Researcher: The target is 2-hydroxy-3-keto-5-methylthiopentenyl-1-phosphate phosphatase from Bacillota.

Target sequence: MTKMVFFIDFDGTVTERDTCVAMTETFARGNWQELELKWQKGEISTEECAREIFKLFYASEQELKKFLLDNIKIDDHFITFAEFCRQKGHEIYILSDGYDFNIETILEKYGIRGIPYFANRLIIDGRRFDIECTYSSSTCAQCGTCKAELVEKLKPENALSIYVGDGYSDICAAKKADVIFAKGVLLSHLRQNGISAFAYNDFSDILKWASRR

Starting minibinder sequence: MNFDNMTPEDREYLRVMKSALYKRLGSNATEEQFRAALQKLFAYDGTEEEKDRVWEEFLKYRRAMR

Co-folded model of the target and the binder:
Amino acid sequence: MTKMVFFIDFDGTVTERDTCVAMTETFARGNWQELELKWQKGEISTEECAREIFKLFYASEQELKKFLLDNIKIDDHFITFAEFCRQKGHEIYILSDGYDFNIETILEKYGIRGIPYFANRLIIDGRRFDIECTYSSSTCAQCGTCKAELVEKLKPENALSIYVGDGYSDICAAKKADVIFAKGVLLSHLRQNGISAFAYNDFSDILKWASRR
Amino acid sequence: MNFDNMTPEDREYLRVMKSALYKRLGSNATEEQFRAALQKLFAYDGTEEEKDRVWEEFLKYRRAMR
Repeated sequence: MTKMVFFIDFDGTVTERDTCVAMTETFARGNWQELELKWQKGEISTEECAREIFKLFYASEQELKKFLLDNIKIDDHFITFAEFCRQKGHEIYILSDGYDFNIETILEKYGIRGIPYFANRLIIDGRRFDIECTYSSSTCAQCGTCKAELVEKLKPENALSIYVGDGYSDICAAKKADVIFAKGVLLSHLRQNGISAFAYNDFSDILKWASRR
Repeated sequence: MNFDNMTPEDREYLRVMKSALYKRLGSNATEEQFRAALQKLFAYDGTEEEKDRVWEEFLKYRRAMR
């Protein structure tokens, strides 16, 4: 029986929508799209971009939490997948360049416990927002949470490491894992660069694959 | 796996094994290092002949990855 460790992106992978994008579209005023474009071009880091976008937010903590609870759904098969991993002794880590606040709110909504996560910290003081990037890389300033370094640090010598993701922020981390499940822009990028990856639609595809091992 | 009549699922699994082992071992691994990694990562329980075939497939993959 192959032992597995899953490194799973949160936004757009566990959740049906990117929660950070969803919050920004709802609560940011002004031209936040210009900041996002600069970030996409590499002209500003994730940390810089996030701080500037949060300056544009008009929301309380309670309004953010209610929005997430009311509007963000997780993949229909994630809970079943997580229970399978628990039963088989497979490990799961959530790795996110989003925020602890979002992850905790959504996992609590679905009663999901016992999954460690690594993410940026969202600091809320009234209507003021700041972030803390606890897992940043000393060698690359682009991302707030360096998922690639976390995969390298956490992947075991004696188990198969599997990365599950969907976006541009997953590219470096996915390359560090033994097996990649990808959708969206991650899948397109990996294929364009000749990197082997499985396409998936939801966690039932990953569960099916893992259960044959 | 039956190398003489591989299912699509078998081919996919073999591709995953070759790719993962190449990432872990690089271009200079010995057969001994390969067989140890195959056991560590995949718990592969094939026959000795099947393990020899996986090694041969890995060598082909390694040559192609210049």

Modeller: All structures and binding effects discussed here are predicted by computation, not measured.

Researcher: The first mutant is E12V+R15H+F42Y. Binder Glu12 rests against target Phe198, and binder Arg15 has no steady partner. Binder Phe42 lies against target Leu160, while its backbone hydrogen-bonds to target Thr2. What happens?

Modeller: Together these are predicted to weaken binding greatly relative to the start, which remains the running best. No reliable bound arrangement emerges, and the loss cannot be assigned to any one replacement.

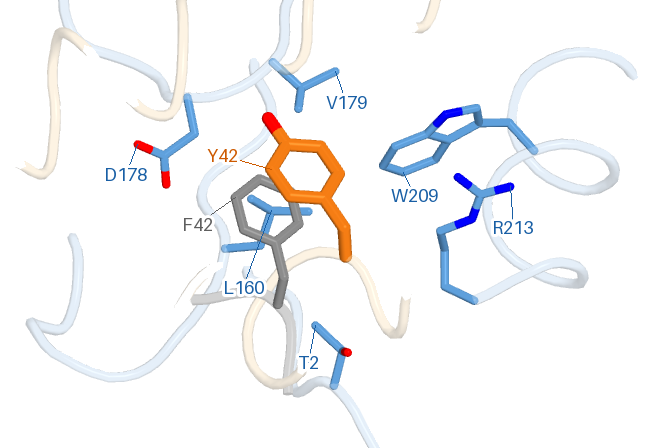
F42Y is shown with the old side chain gray, the new one orange, and target residues including Thr2, Leu160 and Trp209 blue. Dashes in these pictures mark polar contacts in a single prediction; the text counts only contacts that most of the models share.

Researcher: What about F42E alone, replacing the ring that lies against target Leu160?

Modeller: It is expected to reduce affinity, so the start stays. The binder's placement is uncertain, but a charged carboxylate is probably a poor partner for leucine's hydrocarbon side chain.

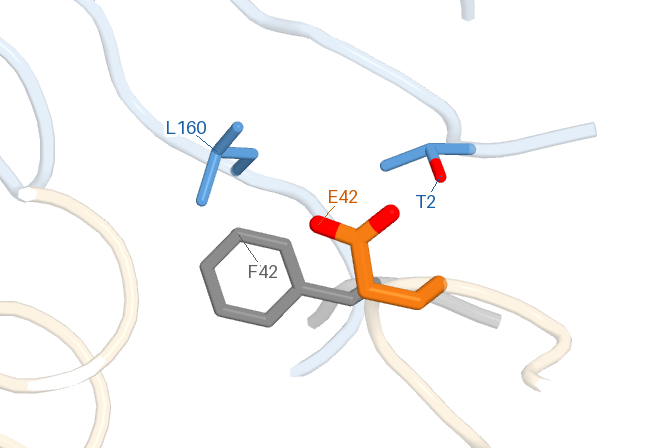
F42E is shown beside target Thr2 and Leu160.

Researcher: Next is N2D+R15Q+L41Q. Binder Asn2 and Arg15 make no lasting target contact, while Leu41, in the second helix, grazes target Thr2, Glu157, Ala159, Leu160 and Asp178.

Modeller: This combination is predicted to weaken binding sharply and is dropped. It gives no dependable complex. Losing hydrophobic character at binder position 41 could contribute, though the replacements cannot be separated.

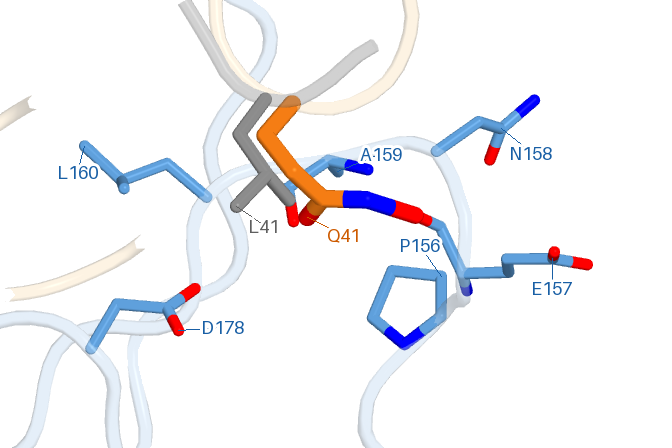
L41Q is shown with target Pro156 through Leu160 and Asp178.

Researcher: How does E12L fare, changing the first-helix glutamate that leans on target Phe198?

Modeller: It is expected to enhance affinity and becomes the running best. Leucine keeps that contact, and its nonpolar surface plausibly suits the ring. Elsewhere, binder Tyr13 now meets target Trp209, binder Val16 reaches target Val179, and binder Lys23 hydrogen-bonds to the backbone of target Lys175.

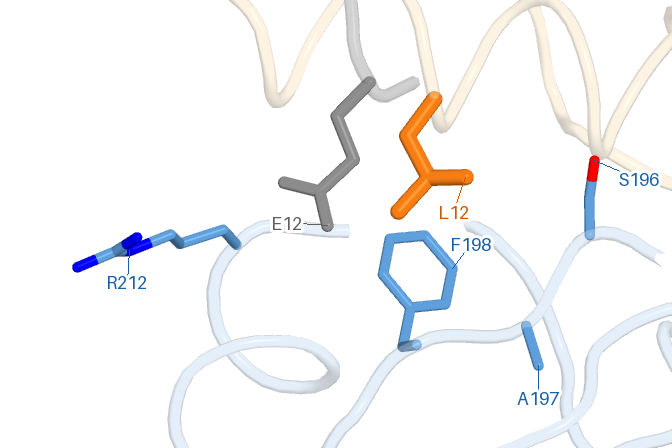
E12L is shown near target Ser196, Ala197, Phe198 and Arg212.

Researcher: With E12L carried forward, what does L41R do? The leucine only brushes target Thr2, Glu157, Ala159 and Leu160.

Modeller: Arginine is predicted to weaken binding greatly. No clear docking remains to inspect, but a positive charge may be hard to accommodate beside the target's nonpolar Ala159 and Leu160.

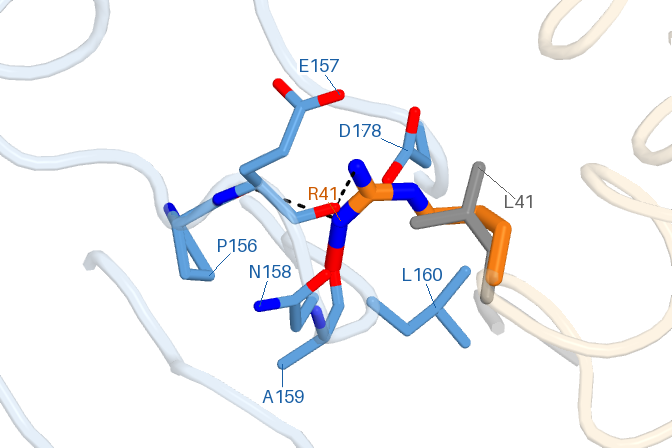
L41R is shown with target Glu157, Ala159, Leu160 and Asp178.

Researcher: And L41M, at that same lightly touching leucine?

Modeller: This too is expected to reduce affinity substantially, so the leucine stays. The complex is again uncertain, and the contacts do not explain the loss. Being hydrophobic is apparently not enough here; shape may also matter.

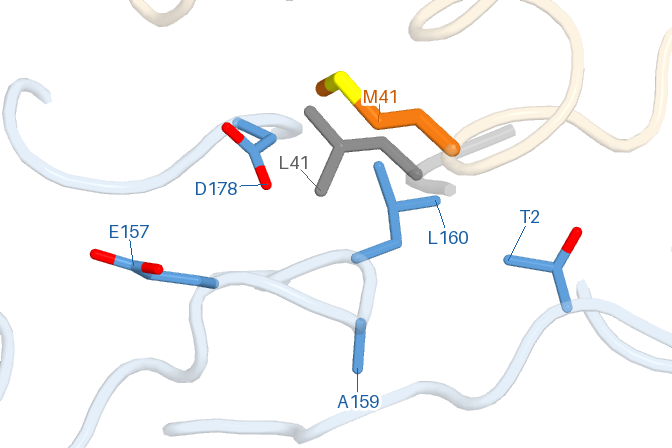
L41M is shown among target Thr2, Glu157, Ala159 and Leu160.

Researcher: Binder Ala20, in the first helix, sits against target Asp178. What follows from A20L?

Modeller: The replacement is predicted to weaken binding severely and is not kept. The binder finds no convincing placement. Alanine's methyl group probably lets the helix approach more closely than leucine would allow.

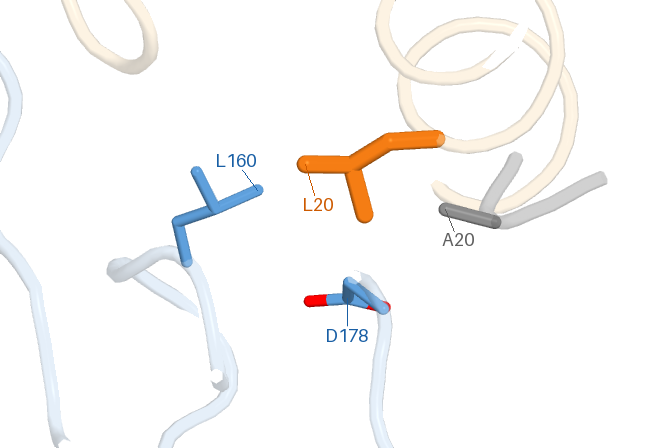
A20L is shown next to target Leu160 and Asp178.

Researcher: E9S changes a first-helix glutamate that only skims target Trp209, Arg212 and Arg213. Does it matter?

Modeller: Serine is expected to reduce affinity greatly, so the glutamate is retained. There is no trustworthy bound structure, and such faint contacts explain little. Glutamate might offer longer-range attraction to the arginines, or support the helix better.

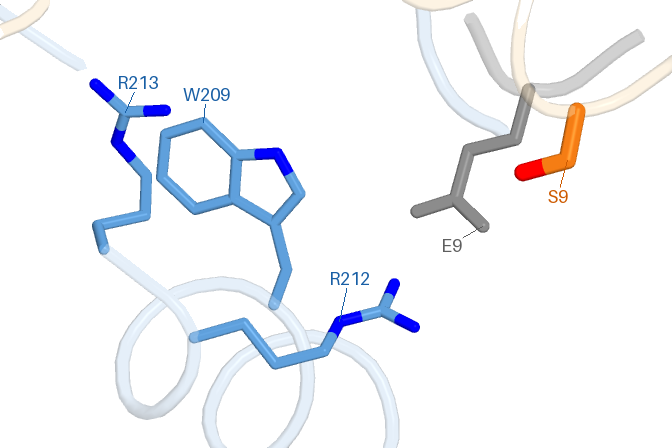
E9S is shown with target Trp209, Arg212 and Arg213.

Researcher: What about Y13E? Binder Tyr13 lies against target Trp209 and Arg213.

Modeller: This mutant is predicted to strengthen binding and becomes the running best. Binder Glu13 forms a salt bridge with target Arg213, hydrogen-bonds to target Trp209 and touches target Phe198. Binder Leu41 settles against target Ala159, although binder Phe42 loses its backbone bond to target Thr2. A carboxylate seems well matched to a site offering both a positive charge and a hydrogen-bond donor.

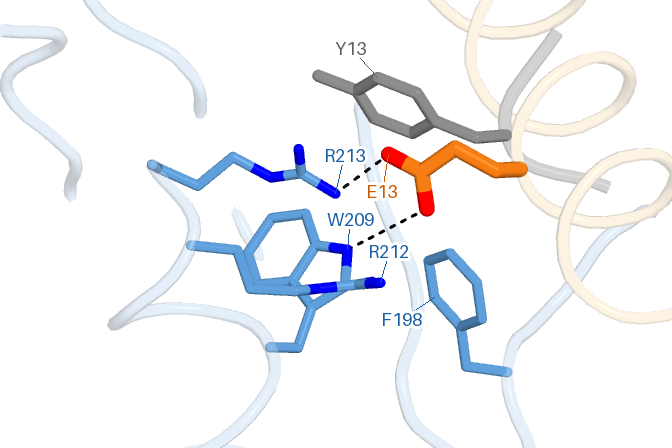
Y13E is shown among target Phe198, Trp209, Arg212 and Arg213.

Researcher: Then E13Q swaps that glutamate, with its links to target Phe198, Trp209 and Arg213, for a neutral amide.

Modeller: That is expected to reduce affinity, so glutamate stays. Glutamine keeps the hydrogen bond to target Trp209 but loses the salt bridge and the contact with target Phe198. Since the side chains are similar in size, the charge probably makes the difference.

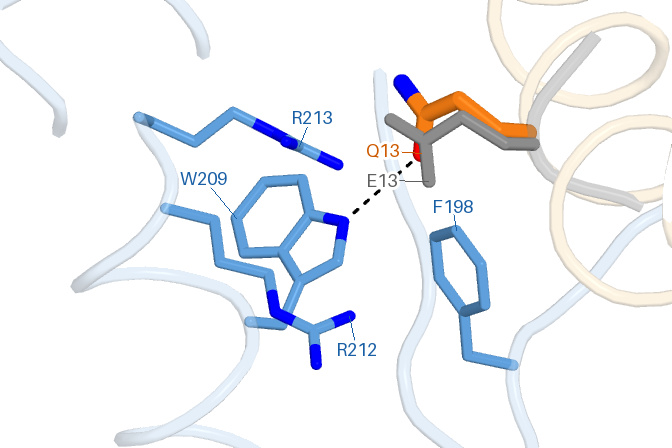
E13Q is shown with target Phe198, Trp209, Arg212 and Arg213.

Researcher: Binder Arg15 makes only glancing contact with target Ser196. How does R15V compare?

Modeller: Valine is predicted to weaken binding markedly and is set aside. It grazes the same serine, so that contact does not account for the result. A nonpolar side chain branched close to the backbone may suit this helical position poorly.

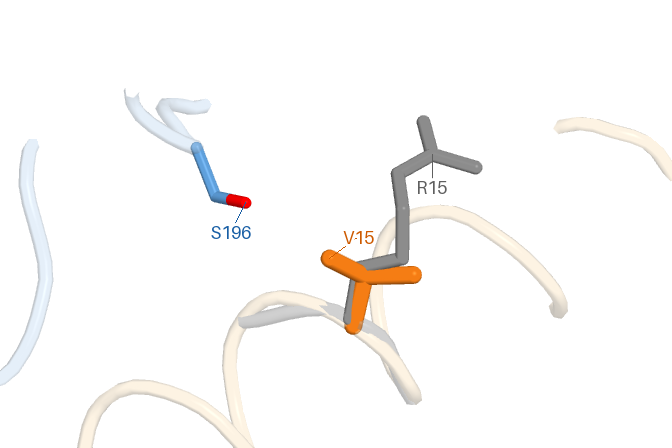
R15V is shown beside target Ser196.

Researcher: A20K puts a lysine where the binder's alanine meets target Asp178. What is the prediction?

Modeller: It is expected to reduce affinity sharply, and alanine remains. Despite the chance to pair opposite charges, no reliable complex appears. As with leucine, there is probably too little room.

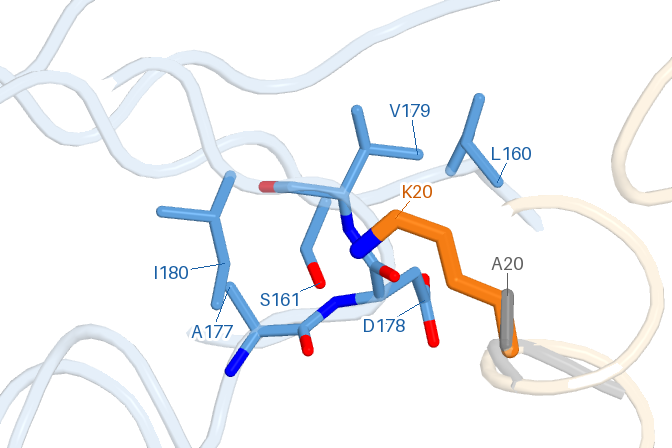
A20K is laid onto the earlier design's pose, near target Leu160, Ala177, Asp178 and Val179.

Researcher: And V16T? Binder Val16 nestles against target Val179 and Phe198.

Modeller: Threonine is predicted to weaken binding greatly, so valine is kept. Both contacts persist, which suggests that the problem is chemical. Threonine has nearly the same shape, but exchanges a methyl for a hydroxyl, which is costly to bury against nonpolar groups.

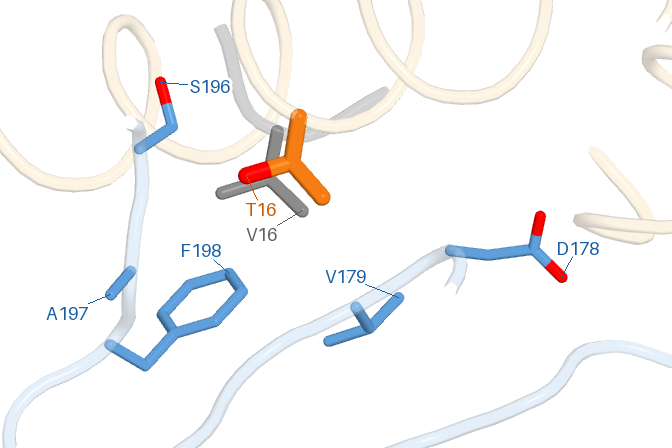
V16T is shown with target Val179, Ser196, Ala197 and Phe198.

Researcher: Next is L12F+K23R+F42R. Binder Leu12 touches target Phe198, binder Lys23 hydrogen-bonds to the backbone of target Ala177, and binder Phe42 rests on target Leu160.

Modeller: The set is expected to reduce affinity by a wide margin and is discarded. Its bound position is unresolved. Placing a charge by target Leu160 may hurt, as suggested by F42E, but either accompanying replacement could also be responsible.

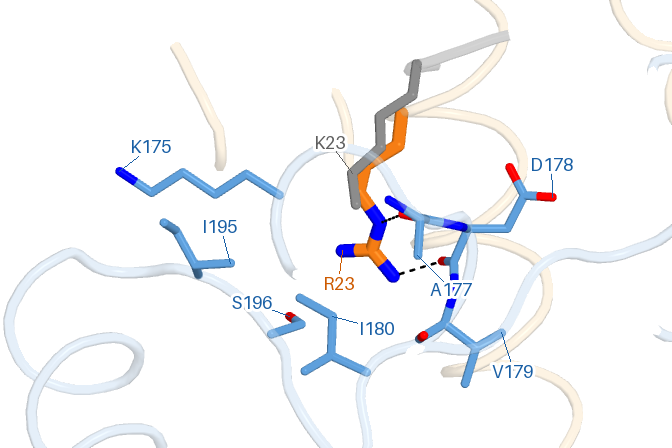
K23R is shown near target Lys175, Ala177, Asp178 and Ile195.

Researcher: What does A20P do to the binder alanine facing target Asp178?

Modeller: Proline is predicted to weaken binding severely and is not adopted. It still touches the aspartate, and binder Lys40 and Ala43 gain contacts with target Thr2 and Arg213, respectively. However, hydrogen bonds disappear between binder Glu13 and target Trp209, and between binder Lys23 and target Ala177. Proline lacks the backbone hydrogen that helices rely on, so it may distort this one.

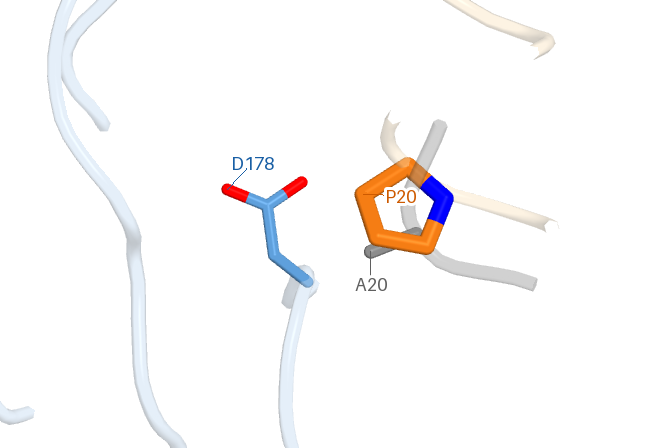
A20P is shown against target Asp178.

Researcher: Consider L12E+R24K+L41Y. Binder Leu12 contacts target Phe198, and binder Leu41 contacts target Ala159 and Leu160. Binder Arg24 forms a salt bridge with target Asp178 and bonds to the target backbone at Pro156, Glu157 and Ala159, while lying against the positive target Lys155.

Modeller: This combination is expected to enhance affinity and becomes the running best. The restored binder Glu12 touches target Phe198 and bonds to the backbone of target Ala199. Binder Lys24 keeps the salt bridge and the bond to target Ala159, without the close approach to target Lys155. Binder Tyr41 lies against target Ala159 and Leu160.

Elsewhere, the backbones of binder Arg15 and Lys40 bond to target Ser196 and Thr2, respectively, and binder Val16 reaches target Ala197. Less charge repulsion or a better-fitting ring could help, but no replacement can be credited individually.

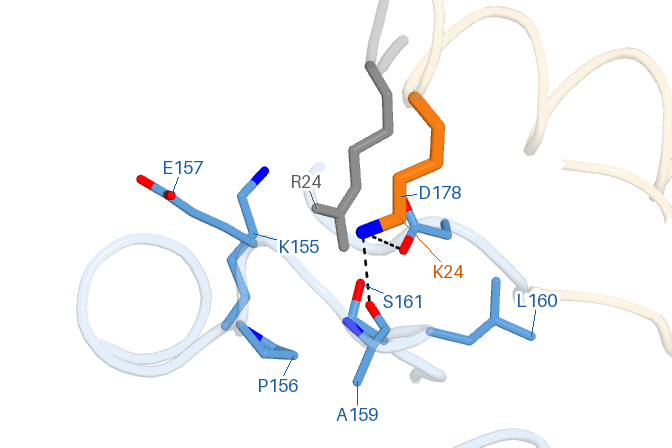
R24K is shown with target Lys155, Pro156, Glu157, Ala159 and Asp178.

Researcher: On that background, what about R15E? Binder Arg15 now bonds through its backbone to target Ser196.

Modeller: Glutamate is predicted to strengthen binding and joins the running best. The backbone bond persists, and binder Tyr41 gains its own to target Thr2. No new side-chain contact explains the gain. Glutamate may improve the charge balance while suiting the helix better than valine does.

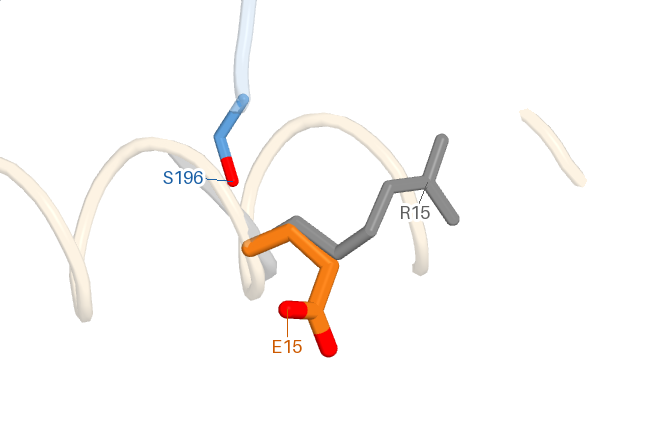
R15E is shown next to target Ser196.

Researcher: F42G removes the binder ring that now lies against target Leu160, Val179 and Trp209. What results?

Modeller: It is expected to reduce affinity, so phenylalanine stays. Glycine's backbone bonds to target Arg213, and binder Lys23 and Lys24 gain contacts, but binder Tyr41 loses its hydrogen bonds to target Thr2 and Glu157. The additions apparently cannot offset those losses and the uncovering of the hydrophobic patch.

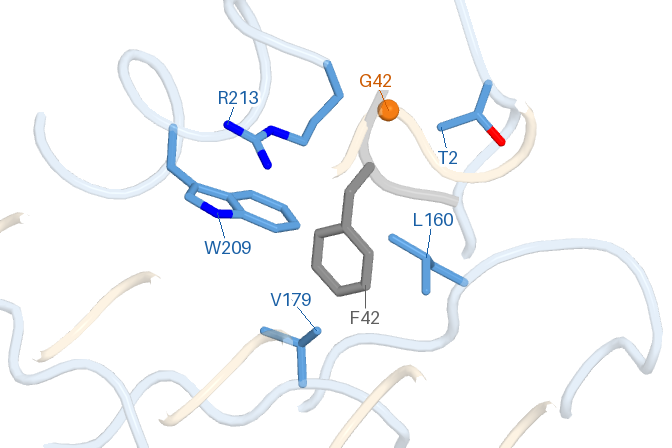
F42G is shown among target Thr2, Leu160, Val179, Trp209 and Arg213.

Researcher: Which design ranks highest overall?

Modeller: The one carrying Y13E+R15E+R24K+L41Y, with binder position 12 back at its starting glutamate. This set is predicted to strengthen binding greatly over the start, and its interface is modelled with confidence.

Final sequence: MNFDNMTPEDREELEVMKSALYKKLGSNATEEQFRAALQKYFAYDGTEEEKDRVWEEFLKYRRAMR

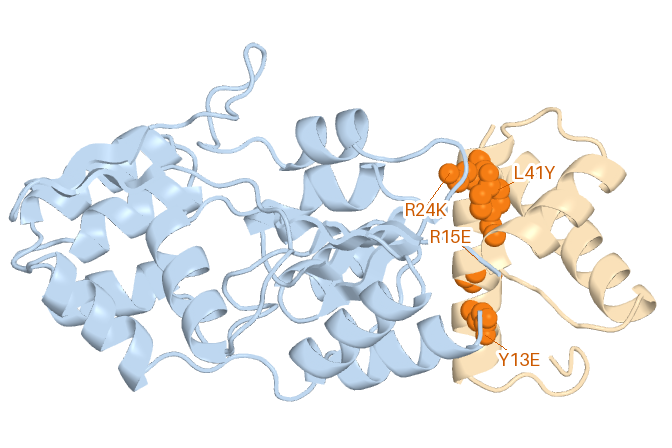
The whole final complex is shown with the target pale blue, the binder pale orange, and side chains that differ from the start as orange spheres.

Researcher: What does this target want from a binder?

Modeller: Along the binder's first helix, the predictions favor a negative charge at 13 for target Arg213, a nonpolar valine at 16 for target Val179 and Phe198, and a small alanine at 20 against target Asp178. Lysines at binder positions 23 and 24 bond to the target backbone, and the latter also pairs with target Asp178, though neither is examined alone. Glutamate is favored at binder positions 9 and 15, while 12 can meet target Phe198 with leucine or glutamate, leucine ranking higher in the only direct comparison.

On the second helix, they favor phenylalanine at 42 over target Leu160, Val179 and Trp209. Tyrosine at binder position 41 fits against target Ala159 and Leu160, with support only as part of a combination.

In the binder, the predictions argue against bulk or proline at 20, a hydroxyl at 16, neutralizing 13, serine at 9, valine at 15, arginine or methionine at 41, and removing the ring at 42. Even positions that scarcely reach the target can matter greatly to predicted affinity.